# Shaping a minibinder against a Microbacterium I36 protein

The target was a Microbacterium protein of peptidase inhibitor family I36, possibly just one domain of it. Its binding site combined a largely nonpolar helix with a stretch of strand and nearby loops.

Target sequence: MAKKLVPAAMAIAGMLFFTAPTVTFAAETPTQDMQERVEAALADRPGGVQTSWNEVNWDDGRVVLTLDPTSSRAGSSVVLATDVVALAAVGGCASGTFCAYNQTGYRGDKITFSTCASSHSVSGLVGSVRSIANSRSSGVVRAYNGTTLLASATAGNGSNVSGTTNKLTCS

Starting minibinder: SSLSQSERAKLLAKALIKLIKRYIKKYGKDFSNPKVRKKLYDEFEKLTKKYGYSEEHINNSKPQFKRIVAAQ

Computed backbone of the complex, before any changes:
């Protein structure tokens, strides 16, 4: 097994249910369905496990990529208490974690980190980090291009990011 | 006094739920009125700022708040 095949085998073994990628509820870039986006993330960041139709985990769930299915909330119910709690956790970034997004304003695909280390790779996230959210109780999350600081967010805050991010730090 | 982010988030969430419920009760069928919505969004900003969140965070989270309100 060249990679951790359980999710890939499940997706590939599901070739019998494979119809052309008509993920009808997701409006993606014109040329990709959700499974292709998941596979691209798995290729970009080795060692991942697909844990749902739009979610990939690394490091036993300490790093989680959640892919935005373009009309992500269009058909889903909003639960007042649950969604307000998520909002108050800074951009829907789970309490105790920090997150990076490939669109401004905490939108688009999200990569979530549940550990605080001096270096976190953003690989697996397509495109550039365009916003960060710090839902930890303390400390600062910073986005860098090499040694150049692009943005920072203290606990309970977030920031848009301009420029190419190749590293996040947490302290 | 200074609150942890976890405590601040819990208090803000409680306050925002109460704010939304108060507007629904007060305005009834008029809750979907754009002028009522604008007042609610302004109160969201004020309340979130009161709990010590930055202006950038307030601006970045406002679209999600609008989606929550629109679903009521």

The binder had 72 residues, so every residue numbered higher below is the target's. Binder helices 1 and 3 lay against the target helix around L80, V84, L87 and A88, while the loop leading into helix 3 reached the strand at N157.

All structures and effects came from computation, with none measured by experiment. Each candidate was made from, and compared with, the best design so far, called the working design.

## Helix 3 and the loop before it

The first candidate carried Q64M/F65T, and its predicted affinity fell sharply. Both original helix 3 residues had rested against L87, and the variant had no reliable binding pose. Threonine is much smaller than phenylalanine and less suited to a helix, so it may have left that leucine poorly covered.

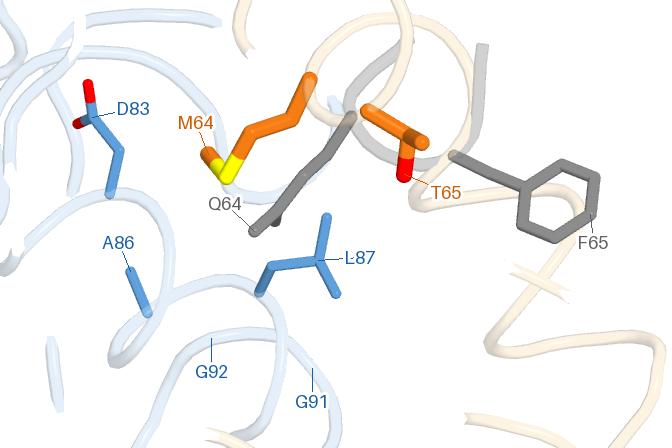
Q64M/F65T near target D83, A86 and L87, with old side chains gray, new ones orange and target residues blue. Each close-up shows one of several predicted models, with close polar atoms joined by dashes; the text goes by what most predictions agree on, which may be fewer bonds.

For S54L/F65K, predicted binding headed steeply downward. The model could not place this binder with confidence. Leucine cannot make the side-chain hydrogen bond that S54 offered N157, and lysine brought a charge where a ring had met L87. Either could have been costly.

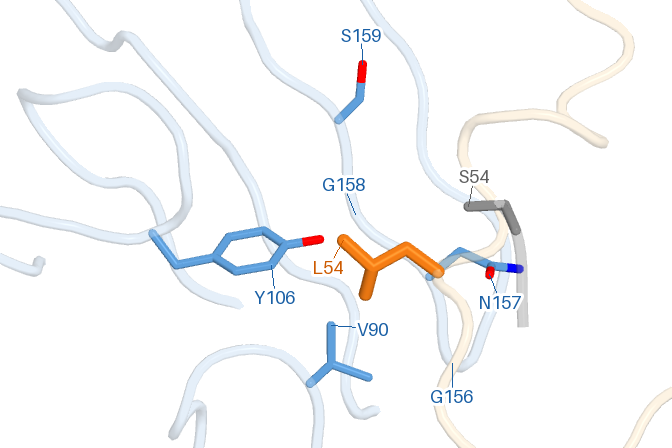
S54L, overlaid on the earlier pose, near target Y106 and N157.

## Helix 1 and its neighbors across the site

Introduced into helix 1, L12W/L16V was a predicted setback. L12 had touched A88, whereas tryptophan also reached V84 and L87, and position 16 still met V84. Despite the wider contact, binder Y53 lost its hydrogen bond to the A88 backbone. The bulky ring may have disturbed that fit.

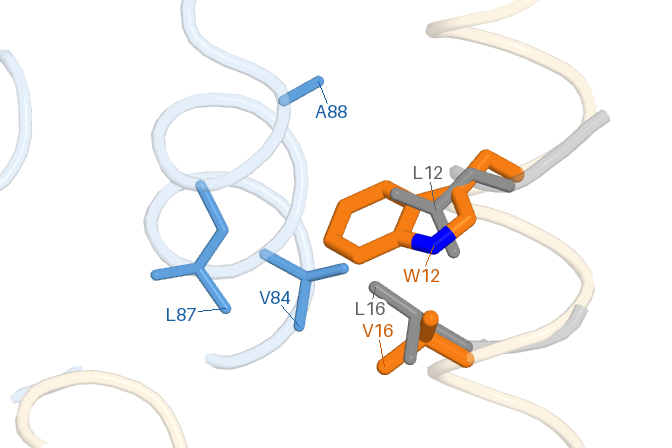
L12W/L16V beside target V84, L87 and A88.

With Q5T/N60H, engagement with the target was expected to improve. T5 stayed against G156, as glutamine had. N60 had leaned on G105 and Y106, but histidine lay against N160 and hydrogen-bonded to its backbone and to S159. Binder S61 also met L87, while H57 slipped off V90. Histidine's polar ring plausibly suited the exposed strand, though the changes were not tested separately. This became the working design.

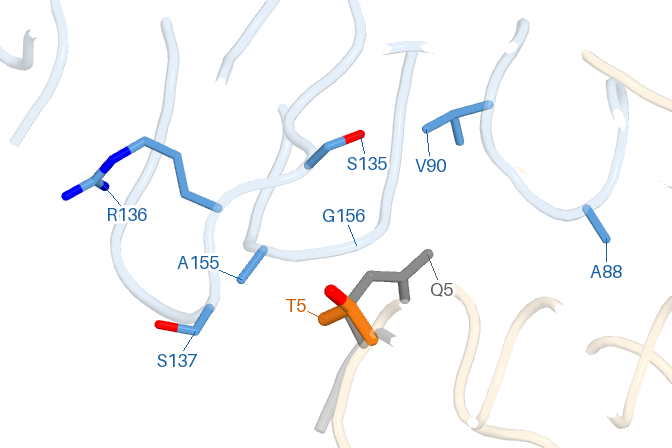
Q5T near target R136, A155 and G156.

The next candidate took on L16E/Q64E, and its modelled affinity dropped steeply. L16 had sat on V84 and Q64 on L87, but no dependable pose remained. Burying carboxylates against nonpolar side chains costs them their water, a likely reason for the loss.

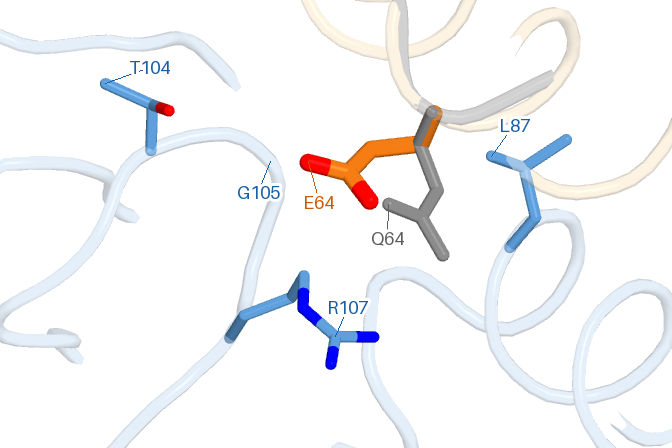
Q64E, overlaid on the earlier pose, near target L87 and R107.

For A13V/I20G, the predicted direction was strongly downward. The binder's placement became uncertain. A13 had fitted against V84 and V85, where a branched valine may have been too large. Glycine removed the side chain that had covered L80 and probably loosened helix 1.

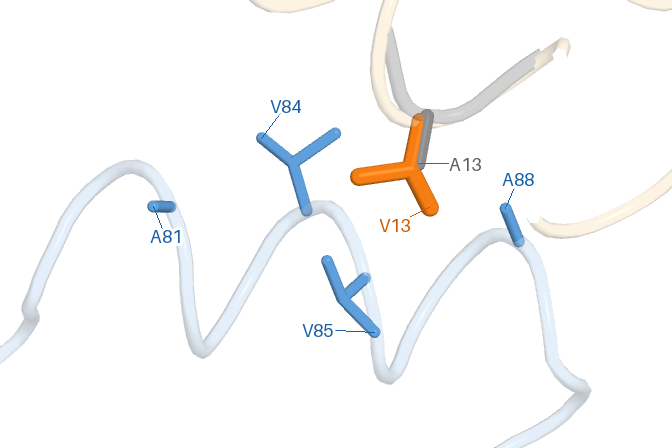
A13V, overlaid on the earlier pose, beside target V84 and V85.

## Along the face of helix 3

E56K/F65Y was, by prediction, a major setback. No convincing complex emerged. E56 had only grazed G158 and S159, so its contacts said little about the charge reversal. Tyrosine kept the ring that met L87 but added a hydroxyl, which may have lacked room or a partner.

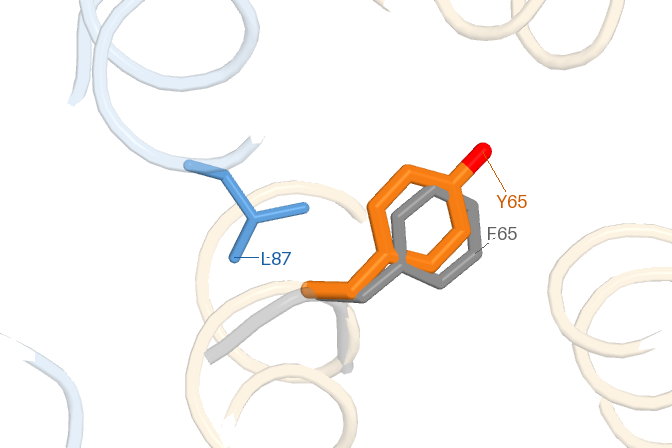
F65Y, overlaid on the earlier pose, beside target L87.

Given H60N/Q64A, the binder was expected to engage the target far less well. Asparagine still touched and hydrogen-bonded to N160, but lost histidine's bonds to S159 and the N160 backbone. Alanine scarcely reached L87, and S61 left it too. A new bond from E56 to S159 apparently could not compensate.

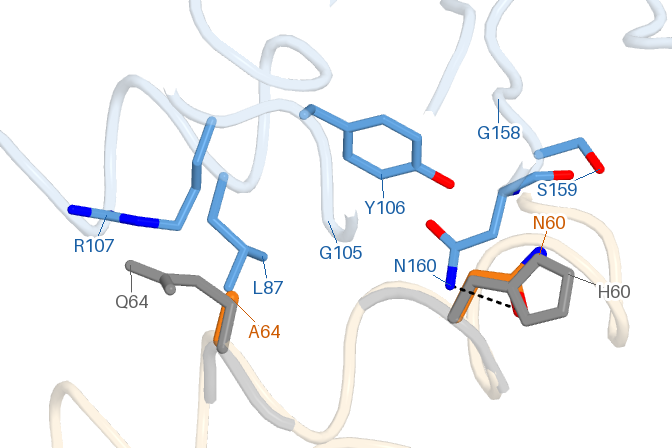
H60N/Q64A near target L87, S159 and N160.

When F65V/I68T went in, computed affinity fell a long way. The variant found no trustworthy pose. F65 had covered L87, and I68 had spanned V78, D83 and V84. Both replacements were smaller and threonine was polar, so the nonpolar face of helix 3 was probably eroded.

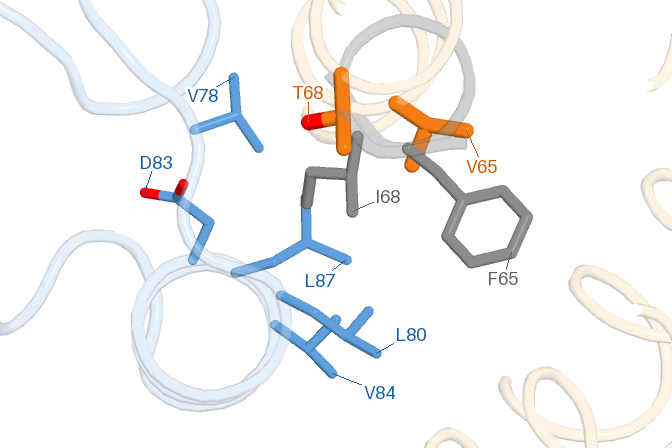
F65V/I68T, overlaid on the earlier pose, near target V78, V84 and L87.

Q64W/I68V sent predicted binding sharply lower. Again the docking was unresolved. Tryptophan may have crowded the place where glutamine met L87, while valine, one carbon shorter than isoleucine, may have fallen short of the target helix.

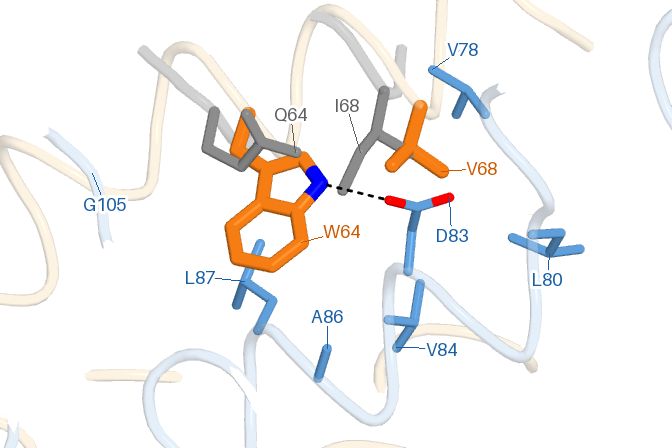
Q64W/I68V near target D83, V84 and L87.

## Around the target helix and its flanking loops

Added to the binder, F44Y/A71M was a predicted improvement. On helix 2, Y44 lay against L87 just as phenylalanine had. A71 had touched V78, but methionine made no lasting target contact. Elsewhere, T5 gained a hydrogen bond to the R136 backbone, H57 returned to V90 and I68 reached L87, while A9 left A88 and S61 left L87.

The changed residues' own contacts did not explain the gain, which may have come from a subtle reseating of the binder. Both changes joined Q5T/N60H in the working design.

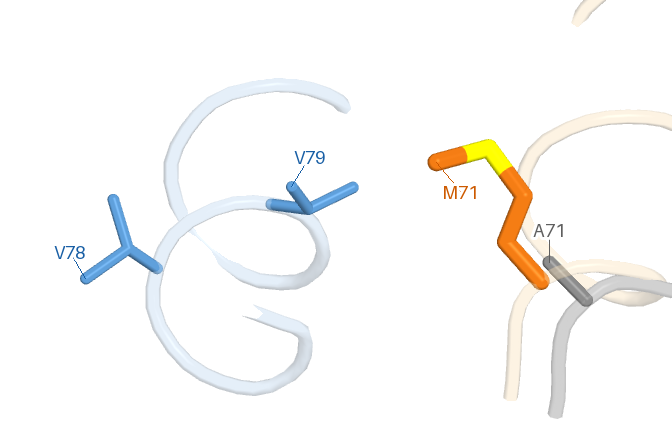
A71M near target V78 and V79.

With S6W/A13H, engagement was expected to be badly impaired. The model offered no credible placement. S6 had merely brushed S95, but A13 sat directly against V84 and V85. As with valine earlier, a larger residue at 13 may not have fitted, although both cases included another change.

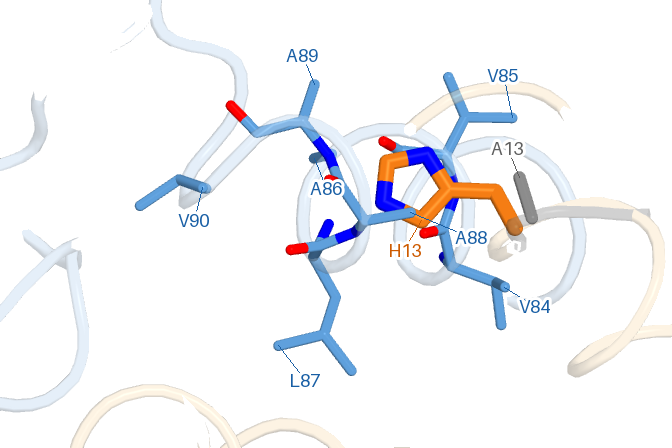
A13H, overlaid on the earlier pose, near target V84, V85 and A88.

H60Y/S61Y came next, and predicted affinity plunged. No pose could be trusted. Tyrosine lacks the ring nitrogens with which H60 could bond to the N160 backbone. S61 had only skimmed L87 and Y106, and a large ring there may have wedged the surfaces apart.

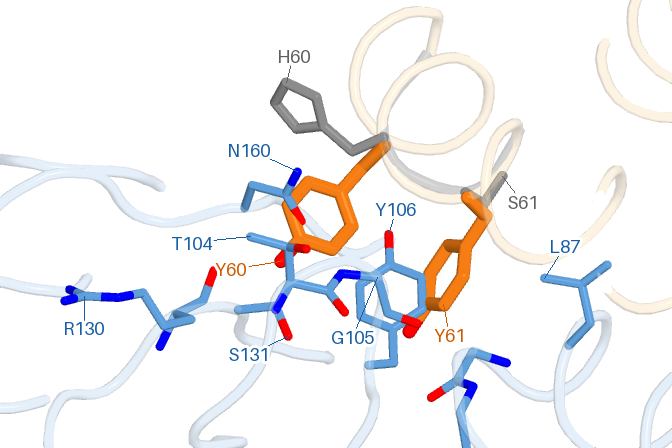
H60Y/S61Y, overlaid on the earlier pose, near target L87, Y106 and N160.

For Y44M/I68G, the forecast for binding pointed far downward. The complex lost its defined arrangement. Methionine replaced the ring against L87, and glycine erased the side chain touching D83, V84 and L87. Like the earlier changes at 68, this suggested a need for isoleucine's nonpolar bulk.

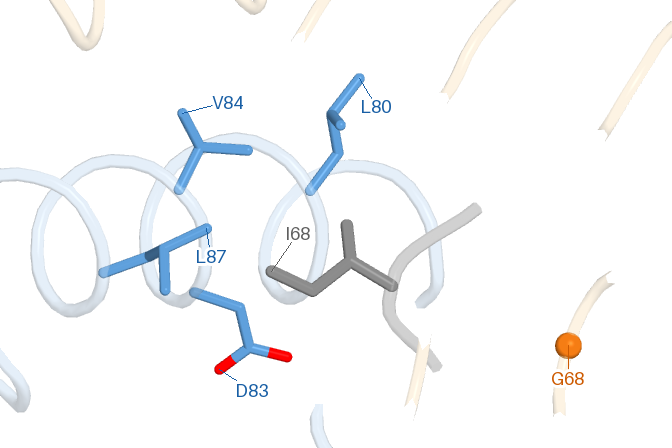
I68G, overlaid on the earlier pose, beside target D83, V84 and L87.

## The start of helix 1 and the target strand

R8K/H60N proved a large setback for predicted binding. R8 had rested on G156 and hydrogen-bonded to its backbone, whereas lysine held no stable contact. T5 also left A155 and G156. N60 touched S159 and bonded to N160, but lost histidine's backbone bond, and E56 again bonded to S159. Lysine kept the charge, so arginine's reach and hydrogen-bonding geometry may have mattered more.

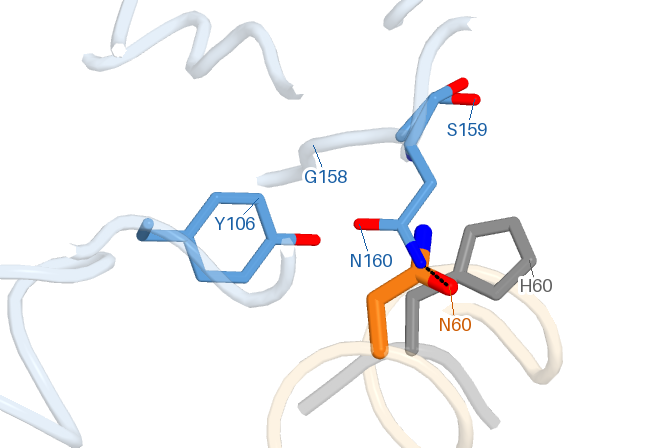
H60N near target G158, S159 and N160.

Carrying A9L/I20V, the binder was expected to engage much more weakly. Its position on the target was left in doubt. A9 had nestled against A89, where leucine may have been too bulky, and valine shortened the side chain lying on L80.

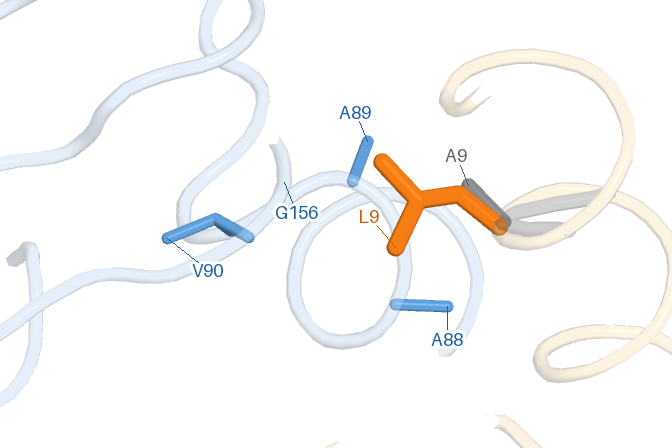
A9L, overlaid on the earlier pose, near target A88 and A89.

Y44F/H60N restored two starting residues, and modelled affinity declined steeply. F44 still met L87. N60 bonded to N160, though no longer to its backbone. E56 picked up S159, and T5 lost its bond to R136. Every candidate with H60N had fared much worse, which pointed to a preference for histidine, although that change was never made alone.

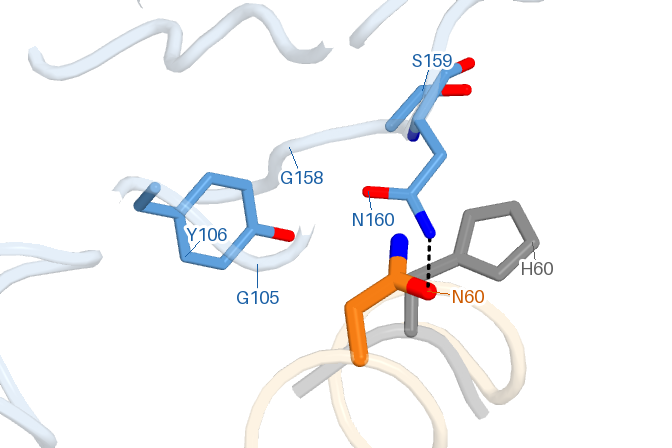
H60N near target Y106, S159 and N160.

## The assembled interface

The best design overall carried Q5T/F44Y/N60H/A71M. It was predicted to bind far better than the starting design, with a confidently modelled interface.

Final sequence: SSLSTSERAKLLAKALIKLIKRYIKKYGKDFSNPKVRKKLYDEYEKLTKKYGYSEEHINHSKPQFKRIVAMQ

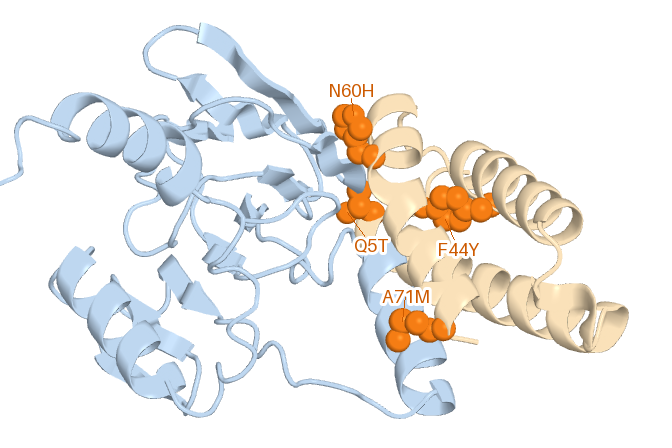
The whole final complex, with the target pale blue, the binder pale orange and side chains that differ from the start as orange spheres.

## What this target wants

The predictions favored a close, mostly nonpolar fit over the target helix. Small alanines at binder positions 9 and 13 sat against A89, V84 and V85. Larger aliphatic residues did the covering: L12 on A88, L16 and I17 on V84, I20 on L80, and I68 across D83, V84 and L87. Aromatic Y44 and F65 joined the long, neutral Q64 around L87.

Along the strand and loops, the favored residues were hydrogen-bond partners: T5 for the R136 backbone, R8 for the G156 backbone, Y53 for the A88 backbone, S54 for N157, H57 for Y106 and H60 for the N160 backbone.

Because changes came in pairs, single-position preferences remained inferences. Still, the predictions argued against enlarging residues 9, 12 or 13, shrinking 20 or 68, putting charge against V84 or L87, and replacing F65 or H60.